Side chains at the interface of a nanobody and a YCII-related protein

The starting design is a nanobody (VHH) of 121 residues, modelled against a largely helical face of a YCII-related domain-containing protein from Rhodobacterales. All structures and binding outcomes here are computed predictions, not measurements.

Target sequence: MYFILLTFAAQKDRLAEYLDGHKAWLQQGFEDGVFLAAGSMTDGEGGAILAVGESEGDLFARVAQDPFVTGGVVEPEIIGVAPTMMDPRLDFLRGGE

Starting design: EVQLVESGGGVVQPGGSLRLSCAASGFTFSDYAMYWYRQAAGIERELIASININGYGLYVKSVKGRFTISRDNSENTMYLQMNSLRAEDTGLYYCATKLDIYSPPKIPSHWGQGTLVTVSS

Predicted starting complex, target first:
Amino acid sequence: MYFILLTFAAQKDRLAEYLDGHKAWLQQGFEDGVFLAAGSMTDGEGGAILAVGESEGDLFARVAQDPFVTGGVVEPEIIGVAPTMMDPRLDFLRGGE
Amino acid sequence: EVQLVESGGGVVQPGGSLRLSCAASGFTFSDYAMYWYRQAAGIERELIASININGYGLYVKSVKGRFTISRDNSENTMYLQMNSLRAEDTGLYYCATKLDIYSPPKIPSHWGQGTLVTVSS
Repeated sequence: MYFILLTFAAQKDRLAEYLDGHKAWLQQGFEDGVFLAAGSMTDGEGGAILAVGESEGDLFARVAQDPFVTGGVVEPEIIGVAPTMMDPRLDFLRGGE
Repeated sequence: EVQLVESGGGVVQPGGSLRLSCAASGFTFSDYAMYWYRQAAGIERELIASININGYGLYVKSVKGRFTISRDNSENTMYLQMNSLRAEDTGLYYCATKLDIYSPPKIPSHWGQGTLVTVSS
């Protein structure tokens, strides 16, 4: 599974310009079954996404085309995690290996 | 007319270096993110690096630390500096762009013809 961090960057003042495209990009990721959760960081420094079901290379290609990324509103970081402990409510993620 | 023309490919030994160029015309280069894709024999094209309008580069893990993407907006040219080349870097290298920067991502809409890089001992 992957955590995607989208930290505000040099063009953050242009957020409104890219927002509709970014929302559509998020929706496509959920529809594709790749994104499980997305939200704003509580410190206001950006957003985060929980992703599964896709190789690191395919996920990189997906993230690199986010309108927020291409427009410089955010800078992404993709963190791969091999889970070793999980709440039973998340057992459906174990079959995604 | 939008044109993307790659150059700088060639034959190099493992551990060697090459610098690829992508000359762009027919659009306002500085307004768009640019991409390098690679296609090895029998494999679909894969994105290996991208550069946003601010010059911030993103890389797949297999090339990070070895390849550097850059752009010169005054020359309408993108570059890929490839160092520490390996046999698995052999392939056809394409530059690409997507001219709709506000819509959700799709396959890039415009592509060059590619430049061949061969890494062989």

Numbering is sequential along each chain, with no antibody scheme. In CDR1, A33 rests on target T70 and Y35 on target Q65. In CDR2, N52, I53 and N54 meet target V69 to G71 and Q11, while Y56 lies against target E75 and L58 covers target F60 and P76. Framework residues L47 and V60 also touch target F60, and Y37 hydrogen-bonds to target Q65. In CDR3, P104 and P105 sit on target A24 and W25. Each step alters the parent, meaning the best design so far, and is compared with it.

The S50G variant, in CDR2, has lower predicted affinity than the parent. S50 only grazes target A64, yet with glycine the binder cannot be placed reliably. So light a contact does not explain the loss; glycine may make the strand too flexible. S50 stays.

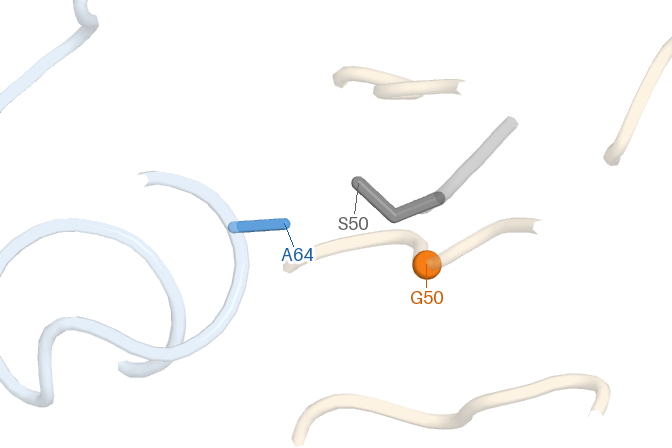
S50G beside target A64, with the old side chain gray, the new one orange and target residues blue. Dashes in these pictures mark polar contacts in a single prediction; a bond that most other predictions lack is treated as absent in the text.

The binder is next altered by Y102H in CDR3, and its predicted grip stays about as it was. Tyrosine brushes target E17 and G21, whereas histidine holds no consistent contact. Elsewhere, the backbone of binder P105 gains a hydrogen bond to target Q65, and binder K106 forms a salt bridge with target E54 but approaches the like charge of target R62. These effects may cancel, and the parent is kept.

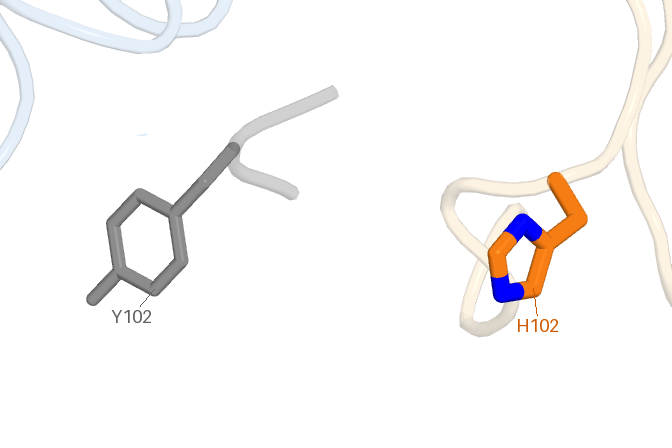
Y102H, with the old binder laid onto the new pose.

The CDR2 pair N54H/L58V is predicted to be strongly detrimental. In the parent, N54 hydrogen-bonds to target Q11 and L58 lies across target F60 and P76; the variant has no dependable pose. Valine may be too short for that hydrophobic patch, but the effects of the two changes cannot be separated. Neither is kept.

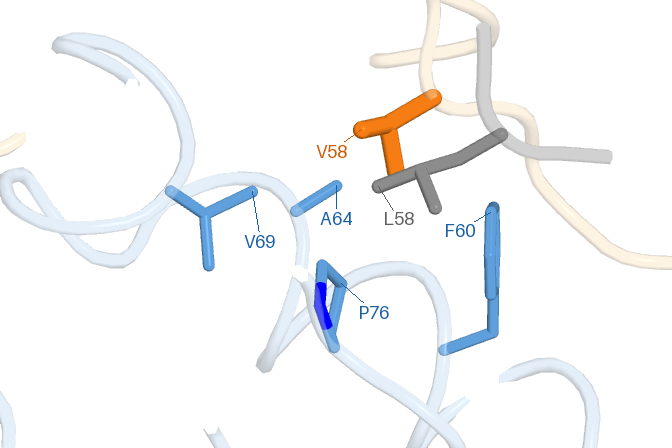
L58V among target F60, A64, V69 and P76.

With P104L in CDR3, predicted affinity decreases relative to the parent. P104 rests on A24 in a target helix, and the leucine variant's placement is uncertain. Proline restricts the backbone, so it may shape this loop in a way that leucine cannot. P104 stays.

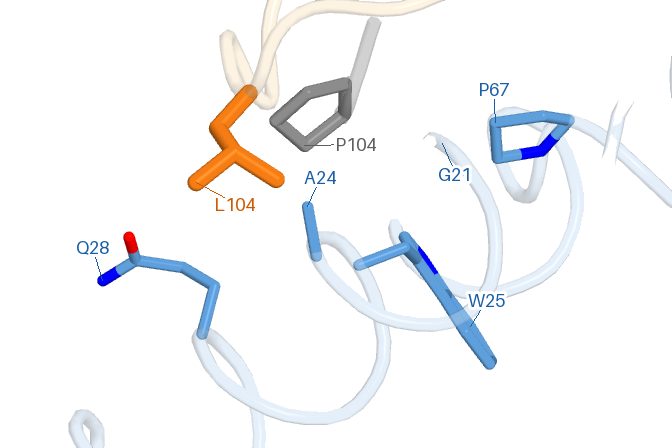
P104L near target A24, W25 and Q28.

Within CDR3, the K106P change greatly increases predicted affinity. Lysine only skims target Q65, whereas proline fits against target R62 and Q65 and hydrogen-bonds to the latter through its backbone. Binder I107 gains a backbone hydrogen bond to the same glutamine, and Y102 settles on target G21. Proline probably holds the loop in a suitable shape, and it also removes a positive charge near the target's arginine. This variant becomes the parent.

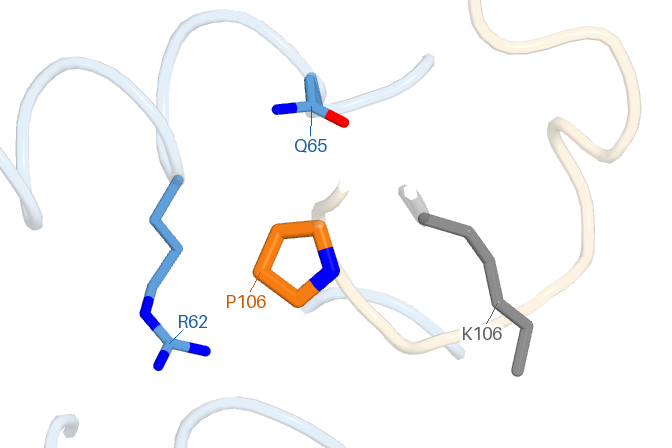
K106P beside target R62 and Q65.

The L58A variant has far lower predicted affinity than this parent. Leucine covers target F60 and P76, and with alanine no convincing pose emerges. A methyl group is probably too small to bury those nonpolar rings, so L58 is retained.

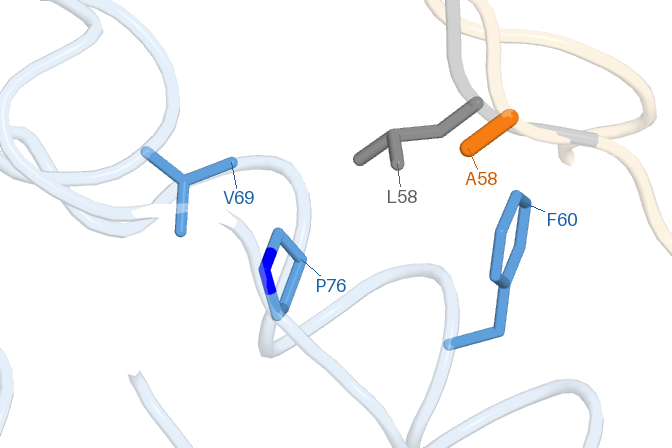
L58A with target F60, V69 and P76.

Altering the binder by P106N loosens its predicted grip. Asparagine keeps the contact with target R62 and the backbone hydrogen bond to target Q65, but neither it nor binder K98 now packs against that glutamine. The proline ring appears to supply a fit that the hydrogen bond alone does not, and it stays.

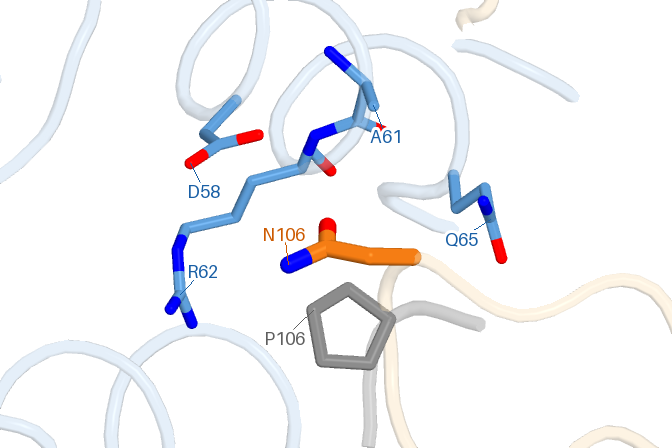
P106N with target D58, A61, R62 and Q65.

The computed verdict on I53W/Y56R, in CDR2, is strongly unfavorable. In the parent, I53 makes a backbone-to-backbone hydrogen bond with target T70 and touches target G71, while Y56 lies on target E75. The variant cannot be positioned with confidence. Tryptophan may crowd the close approach of the two backbones, although either change could be responsible. Both are dropped.

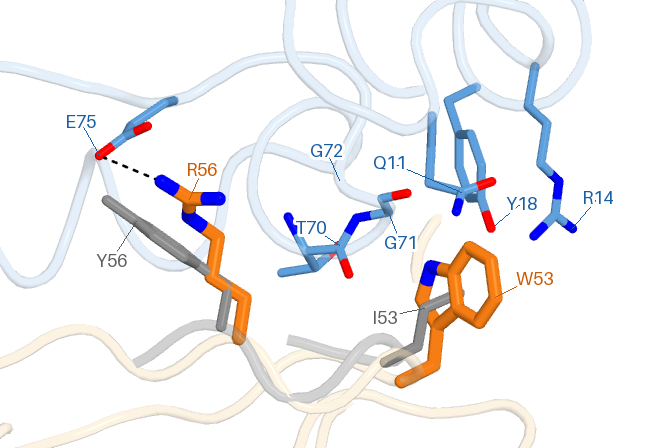
I53W/Y56R near target T70, G71 and E75.

With N52T, predicted affinity falls far below the parent's. N52 sits against target T70, and the threonine variant lacks a reliable pose. Threonine is also polar, but it is shorter and branches next to the backbone, which may fit poorly here. N52 remains.

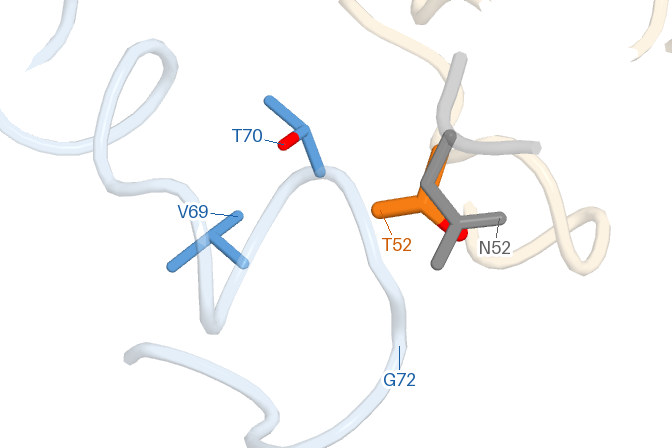
N52T beside target V69, T70 and G72.

Within CDR2, the L58H change decreases predicted affinity. Histidine still covers target F60 and P76 and adds a hydrogen bond to target E75. Binder Y35 and Y102 gain hydrogen bonds to target Q65 and the target E17 backbone, respectively, and I101 meets target Y18. However, binder P106 and I107 lose their backbone hydrogen bonds to target Q65. That loss, or a polar ring on a nonpolar patch, may outweigh the gains. Leucine is kept.

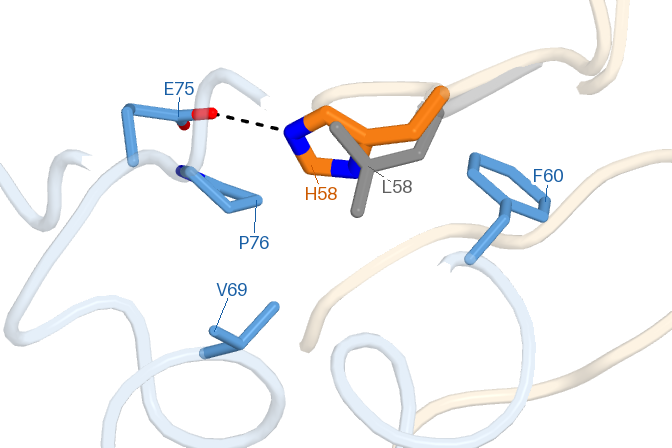
L58H among target F60, V69, E75 and P76.

The A33N variant, in CDR1, has much lower predicted affinity than the parent. Alanine fits against target T70, and with asparagine the pose becomes uncertain. There is probably little room for a larger, polar group, and A33 stays.

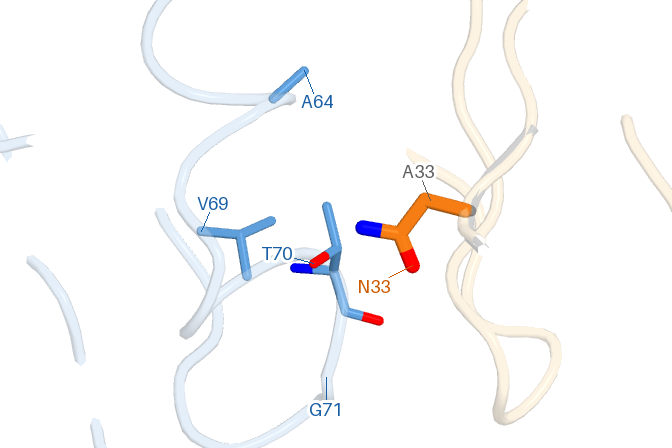
A33N laid onto the earlier design's pose, with target A64, V69, T70 and G71.

The binder is then altered by Y35A, which greatly loosens its predicted grip. Tyrosine lies over target A64 and Q65 and hydrogen-bonds to the backbone of the former. Alanine has neither the ring nor the hydroxyl, which plausibly explains why no secure pose is found. The change is discarded.

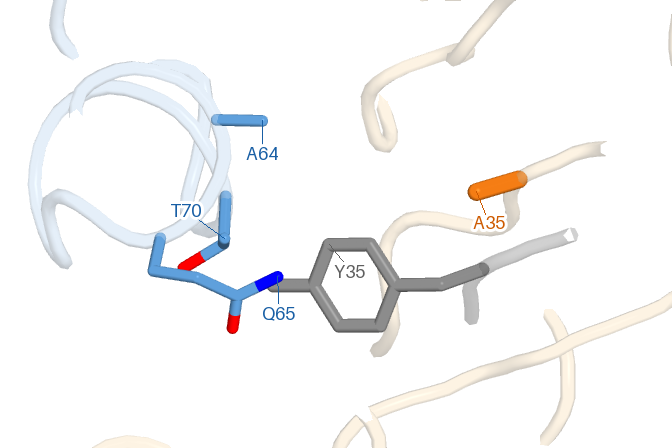
Y35A with target A64, Q65 and T70.

The L58P/Y59S variant is computed to be detrimental. Proline keeps contact with target F60 but loses target P76, which binder Y56 now touches. Binder position 59 only grazes target F60 with either side chain, and I107 loses its backbone hydrogen bond to target Q65. Reduced coverage by position 58 is a plausible cause, though Y59S may contribute. The parent stands.

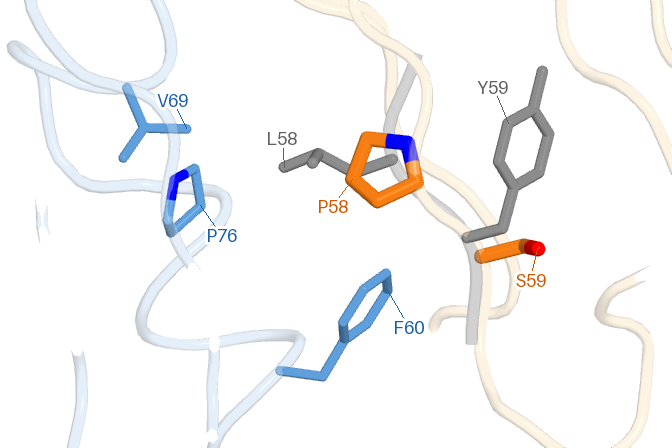
L58P/Y59S near target F60, V69 and P76.

With I107T in CDR3, predicted affinity drops sharply relative to the parent. The backbone hydrogen bond to target Q65 gives way to a glancing contact. Since threonine has the same backbone atoms, the isoleucine side chain presumably helps to position them. I107 is retained.

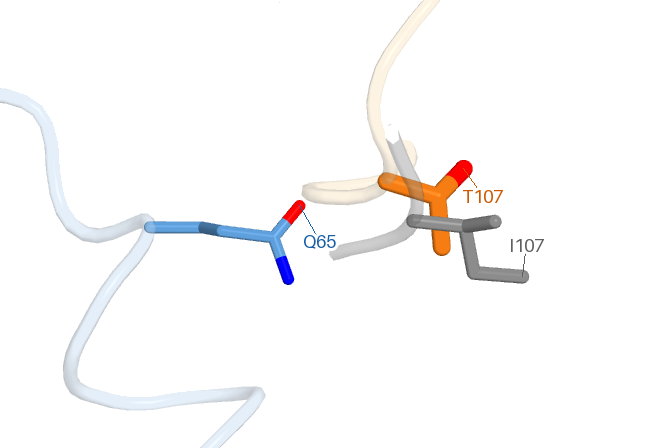
I107T beside target Q65.

Within the binder, Y56R/P104L greatly decreases predicted affinity. Arginine keeps the packing on target E75 and adds a salt bridge to it, while leucine touches target Q28, as P104 does in this parent. These contacts do not explain the loss. P104L was unfavorable alone in the starting design, so arginine cannot simply be blamed. Neither change is kept.

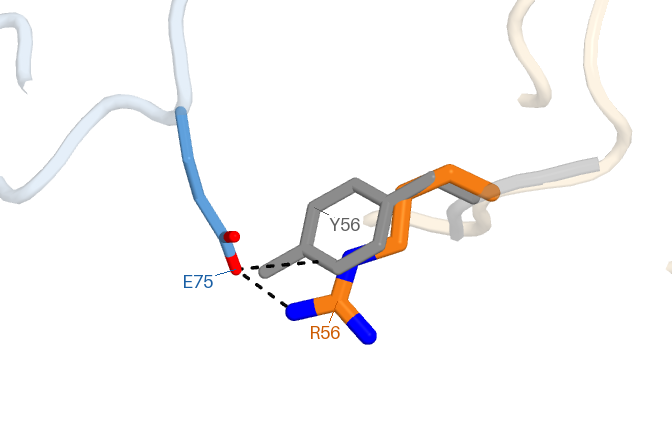
Y56R beside target E75.

The P106G variant has far lower predicted affinity than the parent. Proline's fit against target R62 and Q65 gives way to an uncertain pose. Glycine offers no side chain for packing and frees the backbone, which may be why it fares worse than asparagine. P106 stays.

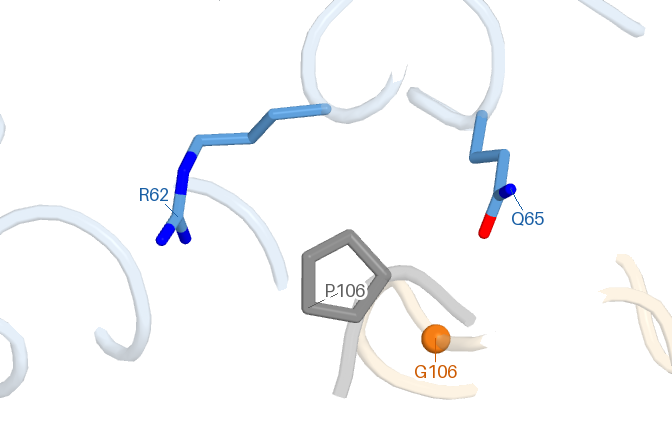
P106G with target R62 and Q65.

Altering the binder by Y56K/S103D tightens its predicted grip. Lysine only brushes target E75, on which tyrosine rested, and CDR3 position 103 has no lasting target contact before or after. The contacts do not account for the gain. Attraction between lysine and the target's glutamate is possible, as is an effect of aspartate on loop shape, but neither change is tested alone. Both pass into the new parent.

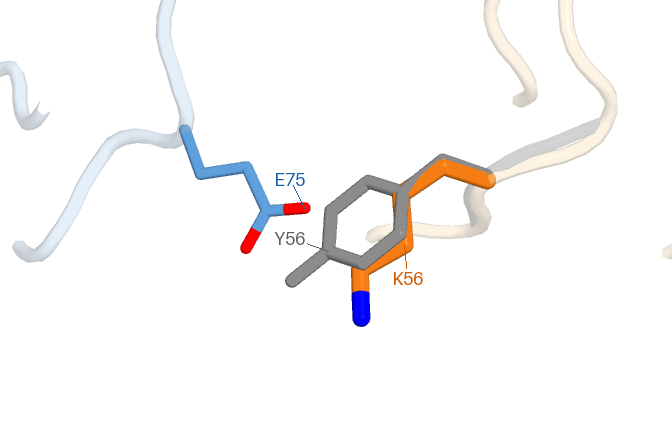
Y56K beside target E75.

The N54V variant is predicted to be beneficial. Valine keeps the contact with target Q11 and gives up the hydrogen bond that asparagine makes to the backbone of target G71. Meanwhile, binder N52 and Y102 gain hydrogen bonds to the target backbone at V69 and E17, respectively, and K56 settles against target E75. A compact nonpolar side chain may let CDR2 seat better as a whole. The change is carried forward.

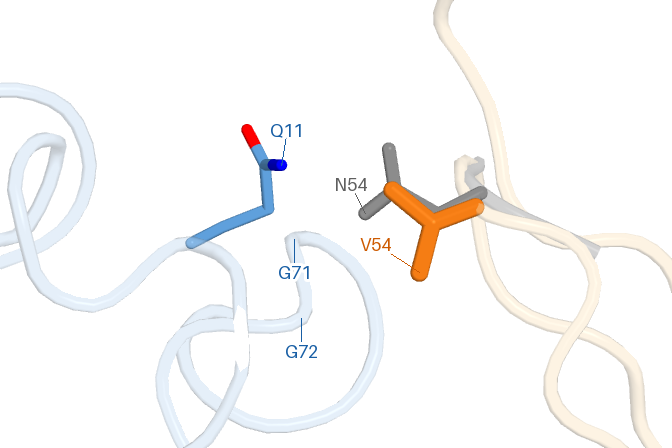
N54V among target Q11, G71 and G72.

The best design of the series carries N54V/Y56K/S103D/K106P. It ranks far above the start in predicted binding, and its interface is modelled with confidence.

Final design: EVQLVESGGGVVQPGGSLRLSCAASGFTFSDYAMYWYRQAAGIERELIASINIVGKGLYVKSVKGRFTISRDNSENTMYLQMNSLRAEDTGLYYCATKLDIYDPPPIPSHWGQGTLVTVSS

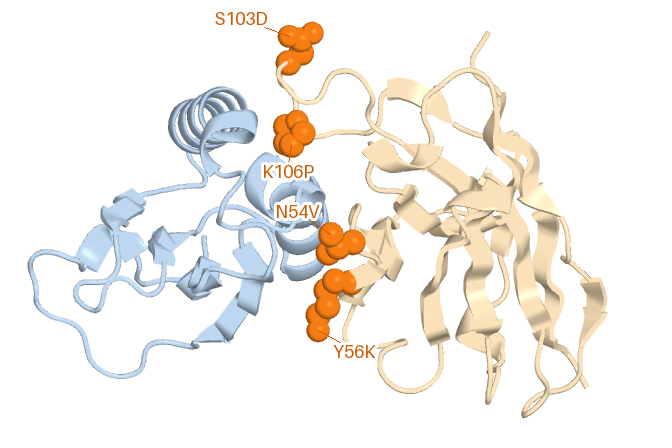
The final complex, with the target pale blue, the binder pale orange and side chains that differ from the start as orange spheres.

The predictions favor a binder that surrounds target Q65, using tyrosines at 35 and 37 and the backbone of CDR3. That loop does best with proline at 104 and 106 and isoleucine at 107. The patch at target F60 and P76 favors leucine at binder position 58, flanked by framework L47 and V60. Near target T70, the preferred binder has a small alanine at 33 and asparagine at 52, and keeps the backbone hydrogen bond of I53. Valine suits binder position 54, while K56 and D103 are supported only as a pair.

The predictions argue against glycine at binder position 50 or 106, a smaller or polar residue at 58, a larger polar one at 33, and loss of the tyrosine at 35. An added hydrogen bond or salt bridge is no assurance of better predicted binding; close packing and well-placed loop backbones appear to matter more on this surface.